Designing a minibinder against a bacterial nucleoid-associated protein

The surface that the binder covers on this bacterial nucleoid-associated protein is rich in methionine, whose flexible, greasy side chain molds itself around hydrophobic partners. It takes in an N-terminal helix, a short central loop, a later helix and the C-terminal tail, with lysines and glutamines among the nonpolar residues.

The target sequence is: MFDKMKQMYQMKKLLEGMTSSEDYKGIKITVNGAMQVVSVQISPQARESKDLEKNMLKSINTAMLNIQKKMQKEMKSGNLNLPSM

The starting binder, 65 residues long, is: SEREALLARAERLYKRIVRLFEMLRNNEDEDEESQKKVAEIYLEIAKLIDELIDVYYRLEELEES

The two are predicted to dock like this:
Amino acid sequence: MFDKMKQMYQMKKLLEGMTSSEDYKGIKITVNGAMQVVSVQISPQARESKDLEKNMLKSINTAMLNIQKKMQKEMKSGNLNLPSM
Amino acid sequence: SEREALLARAERLYKRIVRLFEMLRNNEDEDEESQKKVAEIYLEIAKLIDELIDVYYRLEELEES
Repeated sequence: MFDKMKQMYQMKKLLEGMTSSEDYKGIKITVNGAMQVVSVQISPQARESKDLEKNMLKSINTAMLNIQKKMQKEMKSGNLNLPSM
Repeated sequence: SEREALLARAERLYKRIVRLFEMLRNNEDEDEESQKKVAEIYLEIAKLIDELIDVYYRLEELEES
């Protein structure tokens, strides 16, 4: 029981510790393996663009896709200690 | 008892988490619909891990009383 709690906490930390950043048209989005956005940085030039909202949507969606691909790659390569049945 | 109910819940949560990870491990499709499903699975895993940690914490409290 205590060992299982430590295992789940370690898994939570592993997912949260994996990050991917996407810089798209001056918008930098960083996401983690738990599908959380952990930072947003918008350059002054991007902030003044009339396409800001459109570019934000693209940047967020791309960042989410990239972290998913990173996680799948790490699982297939055996670099993650994931539970199995 | 509360302890027995928590143990049963912990077992169900753990098995669900493992099954979801295996679905991710076996997914080879890269099309848009498959990637949306993968995202949903990751979100569910994160939620279930938090729930299971809470269940284990409650079990530890019962054992220390």

Two binder helices meet this surface. Helix 1 lies mainly against the target's tail, while helix 2 runs from the target's Gln68 and Gln72 past its Met35 to its Met8 and Met1. All structures and binding effects here, however reasonable they look, are computed and have not been measured. Each mutant is compared with the parent sequence, meaning the best design up to that point.

1. What happens when the binder takes on I17G, F21L, R25E and I53P? Predicted binding is weaker, and no reliable complex emerges. In the parent sequence, Phe21 rests on the target's Met11, Leu82 and Pro83, and Ile53 on its Met8, Tyr9 and Lys12. Glycine and proline both tend to disrupt helices, so damage to the fold may add to any lost packing.

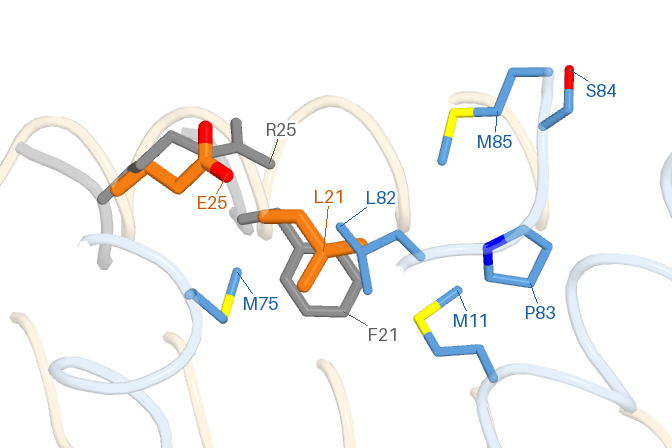
F21L and R25E are shown near target Met11, Met75, Leu82 and Pro83, with old side chains gray, new ones orange and target residues blue. Here and below, any dashes link polar atoms that lie close in one sampled model; the text counts only contacts that most of the models share.

2. How do K15V, Q35H and Y56W fare? The mutant is about level by the score, so the parent sequence stays. Binder Val15 settles on target Met85, and binder His35 hydrogen-bonds to target Gln68. Where Tyr56 covers the target's Met1, Lys4 and Met5, tryptophan covers its Phe2, Met5 and Lys6. With packing both gained and lost elsewhere, this looks like an even trade.

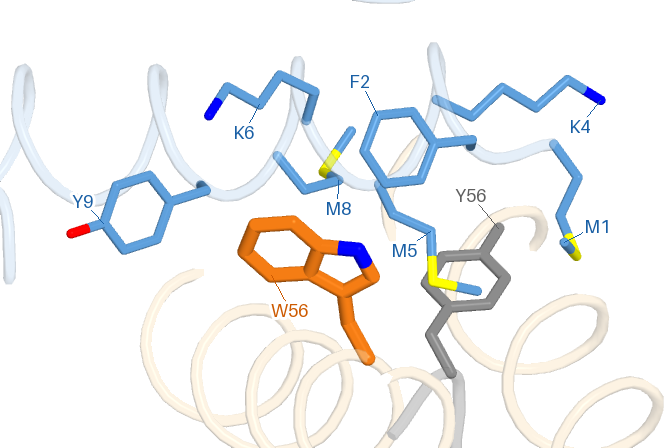
Y56W appears beside target Met1, Phe2, Lys4, Met5 and Lys6.

3. What about Q35S, Y56Q and E63V? The calculation disfavors them and cannot place the binder with confidence. Glutamine lacks the broad ring that binder Tyr56 lays against the target's N-terminal methionines. That is a plausible cause, although the other mutations may contribute.

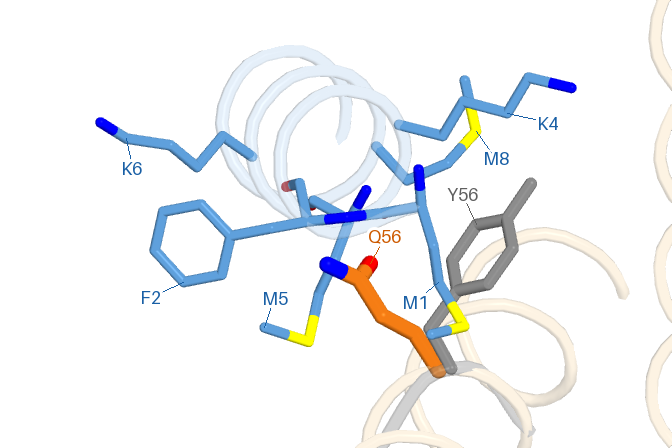
Y56Q is laid onto the parent's pose near target Met1, Lys4 and Met5.

4. Do Y42Q, A46L, I49Q and Y57L move the prediction? Predicted binding is essentially unchanged, and none is kept. Binder position 42 gives up target Met35 but gains a hydrogen bond to the backbone of target Gln68. Meanwhile binder Leu46, longer than the alanine it replaces, reaches the target's Ala34 and Met35 and may compensate. Binder position 49 trades the target's Met11 and Lys12 for its Met8.

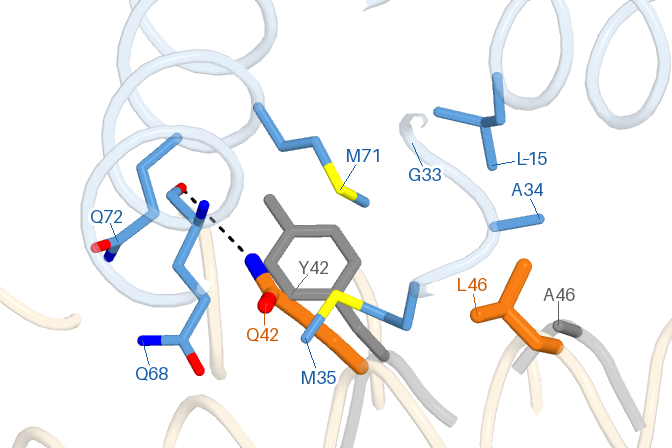
Y42Q and A46L are drawn with target Ala34, Met35, Gln68 and Met71.

5. What follows from N27L, Q35M, L52K and L59M? Together they are predicted to destabilize the complex, and the binder's position becomes uncertain. Binder Leu52 normally sits against target Met8. A lysine there would bring a charge into a greasy contact, which could be costly, but there are no dependable new contacts to confirm it.

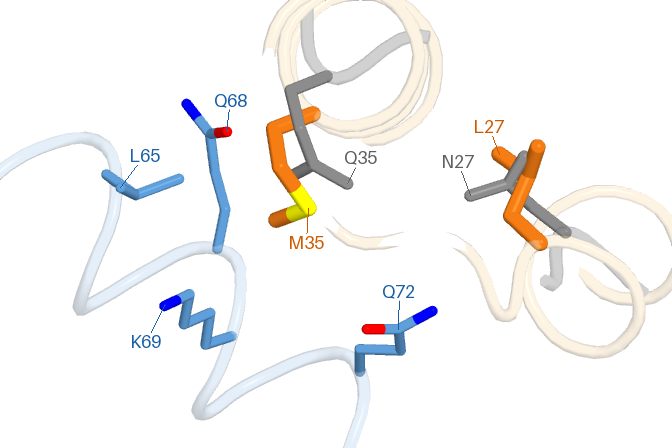
Q35M and N27L are shown with target Leu65, Gln68, Lys69 and Gln72.

6. Where do R25W, Q35Y and Y56S leave the binder? It is inferior by the score, with no trustworthy bound structure. Rings arrive at binder positions 25 and 35, which only graze the target in the parent sequence, while the ring covering target Met1, Lys4 and Met5 disappears. Taken with mutants 2 and 3, this suggests that binder position 56 needs a large aromatic side chain.

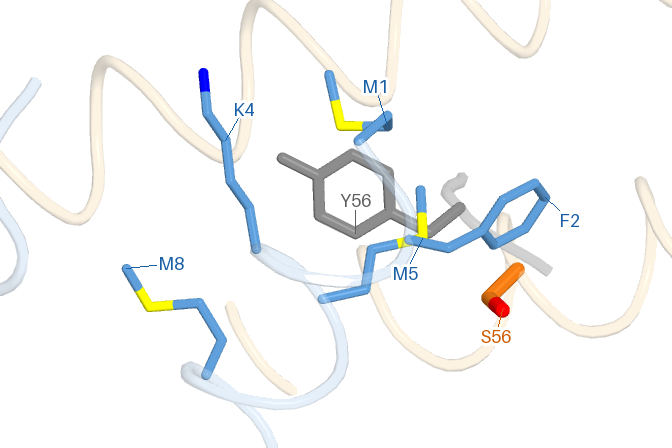
Y56S appears among target Met1, Phe2, Lys4, Met5 and Met8.

7. How does the calculation treat Y14Q, R25E and E60L? It disfavors the mutant and settles on no clear binding mode. The binder loses the Tyr14 ring that leans on target Met8, and the charge of its Arg25 is reversed near the target's tail. Either could matter, and their effects cannot be separated from that of E60L.

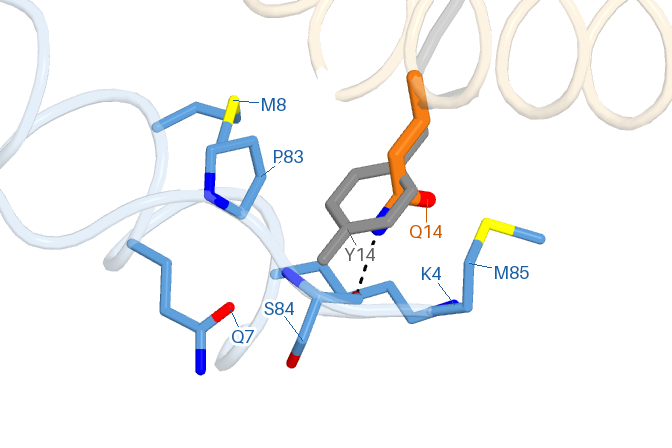
Y14Q is drawn near target Gln7, Met8, Pro83 and Met85.

8. And if the mutations are Y14F, L24R and I45V? Predicted binding is weaker, and the modelled arrangement is unreliable. Y14F removes only a hydroxyl and I45V only a methyl group, whereas L24R puts a charge where leucine lies against target Met75. Chemistry makes L24R a natural suspect, though nothing isolates it.

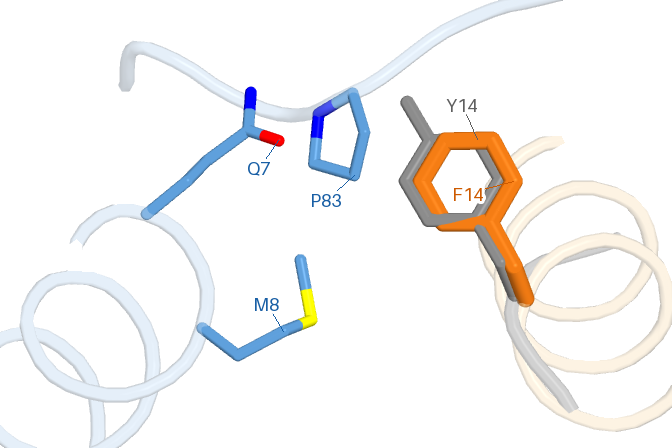
Y14F is superimposed on the parent's pose beside target Gln7, Met8 and Pro83.

9. What is the effect of V18K, E22V, R25L and I53L? The calculation has no real preference, and the parent sequence stands. Binder Leu53 meets the target's Met8, Tyr9 and Lys12 just as isoleucine does. Lys18 in the binder gives up valine's hold on the target's tail, while its Leu25 gains packing against target Met75, so loss and gain may cancel.

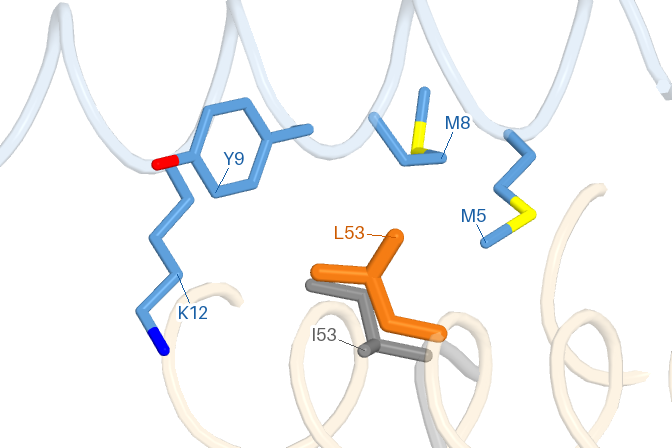
I53L is shown against target Met5, Met8, Tyr9 and Lys12.

10. How does a mutant with Y14H, A39K, I49V and L59V compare? By the score it is inferior, and it finds no convincing place on the target. The mutations shrink binder side chains that touch the target's Met1, Met8, Met11 and Lys12, and put a long lysine where alanine meets target Gln68. Thinner packing and crowding are both possible explanations.

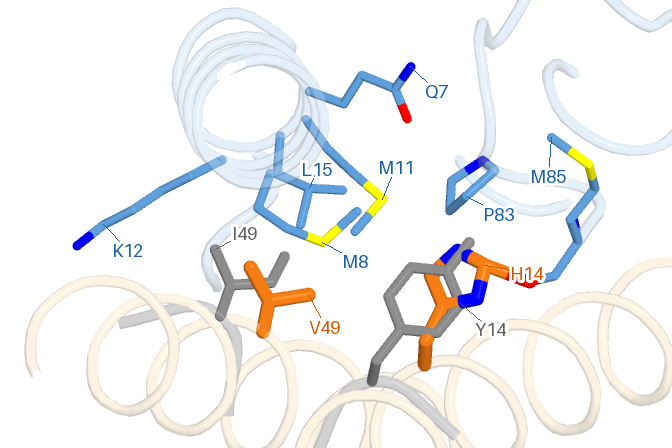
Y14H and I49V appear with target Met8, Met11, Lys12 and Pro83.

11. What do Q35R, Y42F and E64A bring? Predicted binding is far stronger, and this mutant becomes the parent sequence. Binder Tyr42 lies on the target's Met35 and Met71; phenylalanine keeps both and adds its Gln68, Gln72 and Met75. Without a hydroxyl to satisfy, the ring may sit more comfortably among these methionines. Binder Arg35 now rests on target Leu65, while binder Ala64 makes no lasting contact. Elsewhere, the binder's Leu7 and Ile17 reach target Met1 and Leu82 respectively, and its Tyr14 hydrogen-bonds to the backbone of target Pro83. The gain belongs to the mutations as a set.

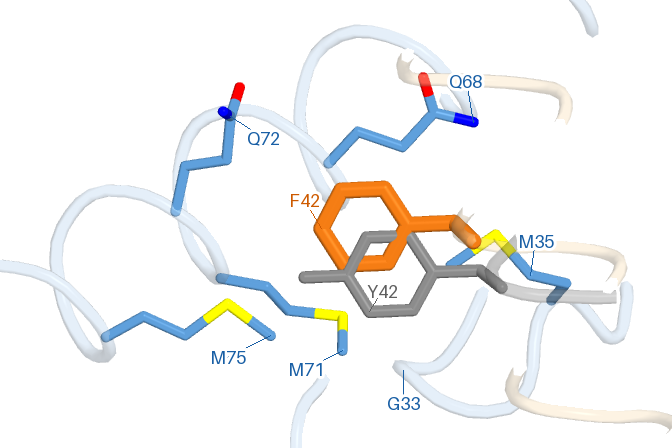
Y42F is drawn among target Met35, Gln68, Met71, Gln72 and Met75.

12. What comes of adding A39N, L43F, Y57F and L59V? The mutant is favored by the calculation, and all four pass into the parent sequence. Binder Ala39 only brushes target Gln68, but asparagine lies against it and forms a hydrogen bond, as paired amides readily do. Binder Phe43 keeps leucine's contact with target Met35 and extends to target Met64. The binder's Phe57 and Val59 retain target Met5 and Met1 respectively, so the visible changes lie mainly in mid-helix, though none is tested alone.

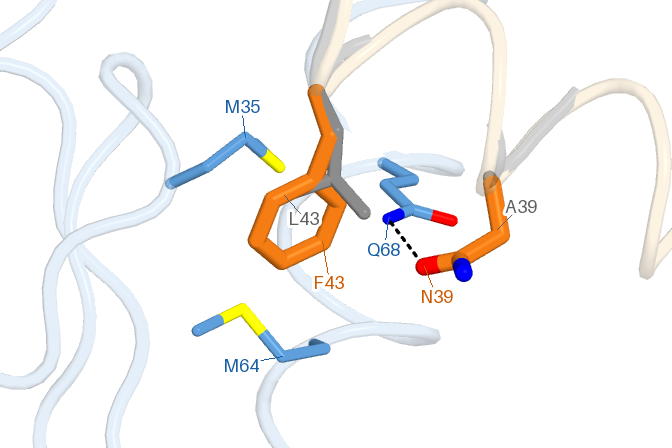
L43F and A39N are shown beside target Met35, Met64 and Gln68.

13. How does the complex respond to K15T, I49L and V55A? These mutations are predicted to destabilize it. The local contacts do not explain why: binder Leu49 keeps target Met8 and adds target Lys12, while binder positions 15 and 55 hardly engage the target before or after. Binder Tyr14 does swap the target's tail for its Lys4 and Gln7, but that need not be the cause.

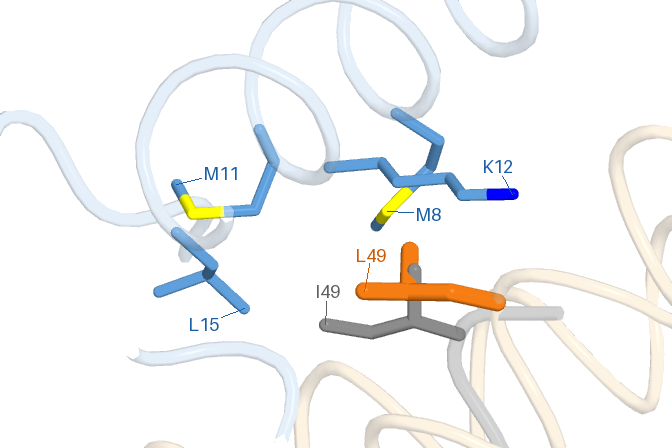
I49L appears next to target Met8, Met11, Lys12 and Leu15.

14. What should we expect from V18I, R35W, I49Q and D50Y? Predicted binding is much weaker. Binder Asp50 forms a salt bridge with target Lys12, which tyrosine cannot preserve, although it touches that lysine and hydrogen-bonds to target Gln36. Binder Trp35 spreads over the target's Leu65, Gln68 and Lys69 but lacks arginine's hydrogen bond to its Gln72. The binder's Ile18 shifts along the target's tail, and its Gln49 stays on target Met8. The new contacts apparently fail to repay the lost polar pairings.

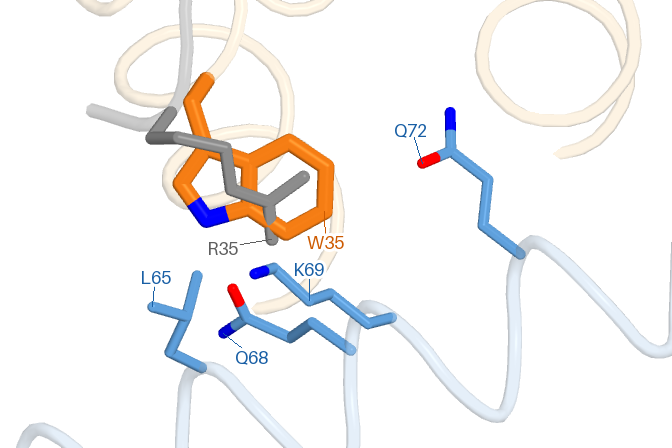
R35W is drawn with target Leu65, Gln68, Lys69 and Gln72.

15. Where do L24V, R25V, R35Q and L52I lead? The result is inferior by the score. The binder's Val24 and Ile52 keep the contacts of the leucines they replace. Its Val25, however, loses target Lys76 and the hydrogen bond to the backbone of target Met75, and its Gln35 exchanges the target's Leu65 and Gln72 for a hydrogen bond to target Gln68. The arginines may be useful because they offer both a long stem for packing and a polar tip.

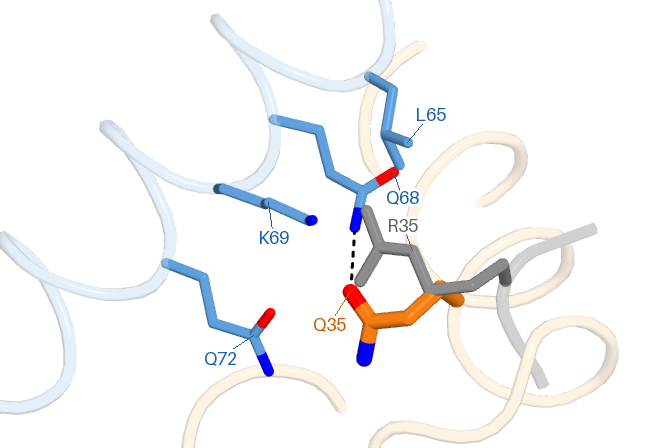
R35Q is shown near target Leu65, Gln68 and Gln72.

16. Do E28T, I53T and E60K alter the picture? The mutant is neither favored nor disfavored by the calculation, and it is not carried forward. Binder Thr53 keeps target Tyr9 but lets go of target Met8 and Lys12, and binder Lys60 retains only packing against target Phe2. The binder shifts, so that its Tyr14 loses its bonds to the target's tail while its Ala10 and Glu11 meet target Met1. These new contacts may offset the losses.

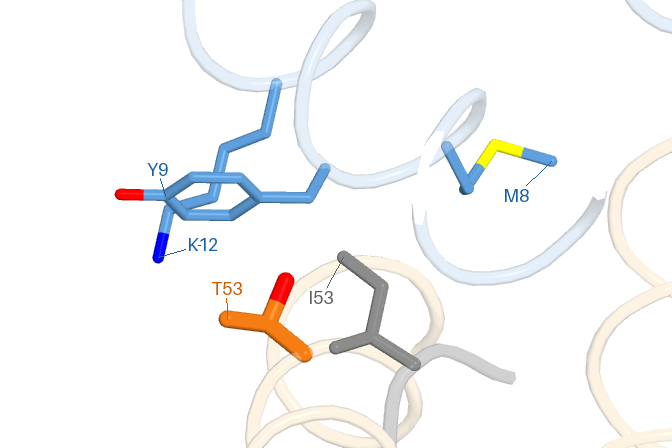
I53T appears beside target Met8, Tyr9 and Lys12.

17. What happens with F21M, N27Q, F42I and E60Y? They are predicted to destabilize the complex greatly. Binder Ile42 misses the target's Gln72 and Met75, both within phenylalanine's reach, and binder Met21 misses target Leu80. Hydrogen bonds from binder positions 27, 35 and 60 to target Lys76, Gln72 and Phe2, respectively, also vanish. The phenylalanine rings probably fill this surface better than their replacements, though the polar losses may share the blame.

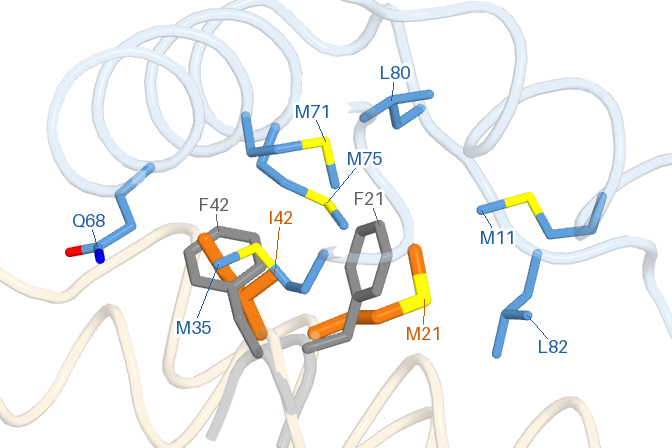
F21M and F42I are drawn among target Met35, Met71, Met75, Leu80 and Leu82.

18. How do I49L, L52I and I53T work in combination? Predicted binding stays about the same, and the parent sequence is retained. Binder Thr53 again holds only target Tyr9, but the binder's Leu49 adds target Met11 and Lys12, and its Ile52 adds target Met5. These neighbors seem able to share the job of covering the target's first helix. Binder Tyr14 again loses its hydrogen bonds to the tail at no net cost, suggesting that they are replaceable.

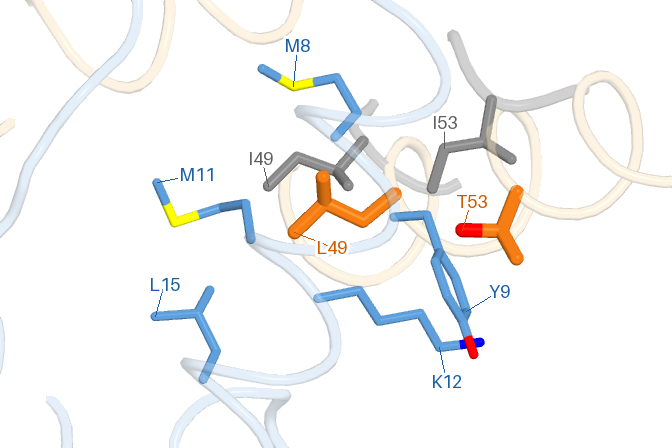
I49L and I53T are shown with target Met8, Tyr9, Met11 and Lys12.

19. What does the calculation make of Y14E, R35F, F57I and E60W? It strongly disfavors them. Binder Glu14 gains a salt bridge to target Lys4 but gives up tyrosine's bonds to the backbone of target Pro83 and Met85. The binder's Phe35 loses the hydrogen bond to target Gln72, and its Trp60 loses target Met1 and the backbone bond to target Phe2. Binder Ile57 still touches target Met5, but binder Asn39 no longer bonds to target Gln68. The accumulated polar losses are a likely explanation.

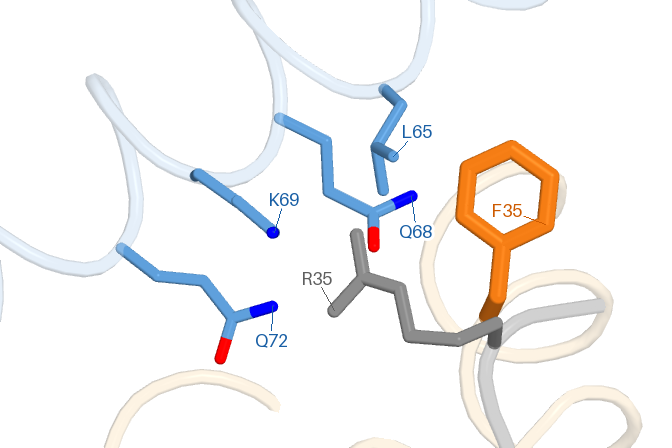
R35F appears near target Leu65, Gln68, Lys69 and Gln72.

The best design overall is mutant 12, whose predicted binding is far stronger than that of the starting binder and whose interface is modelled with confidence. It carries Q35R, A39N, Y42F, L43F, Y57F, L59V and E64A.

Its sequence is: SEREALLARAERLYKRIVRLFEMLRNNEDEDEESRKKVNEIFFEIAKLIDELIDVYFRVEELEAS

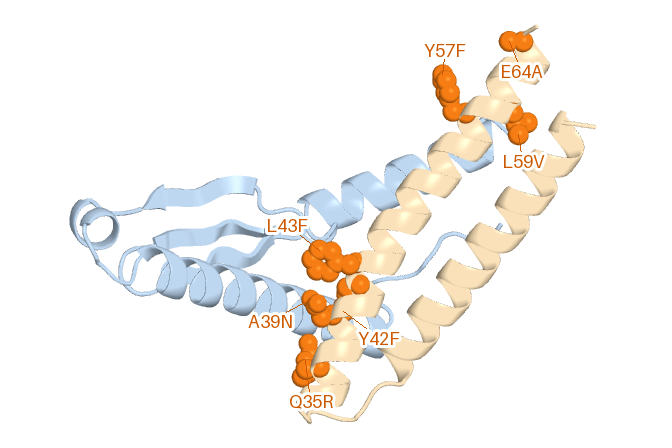
The whole final complex is shown with the target pale blue, the binder pale orange and the side chains that differ from the start as orange spheres.

What, then, does this target want from a binder? The predictions favor aromatic rings against its methionines: binder Phe42 among target Met35, Met71 and Met75, binder Phe43 on target Met35 and Met64, and binder Phe21 between target Met75 and the tail. They also favor a large ring, tyrosine or tryptophan, at binder position 56 over the target's N-terminus. Aliphatic side chains at binder positions 49, 52 and 53 cover target Met8 and its neighbors, with some room for substitution.

Around that core, the predictions favor matched polar partners: binder Arg35 for target Gln72, binder Asn39 for target Gln68, binder Asp50 for target Lys12, and the binder's Arg25 and Glu60 for the backbones of target Met75 and Phe2. Because the mutations come in groups, each assignment is an inference. The calculation disfavors mutants that put glycine or proline in the helices, place a charge at binder position 24 or 52, strip the rings from binder positions 21 or 56, or replace the binder's Arg35, Asp50 or Glu60 with bulky aromatics.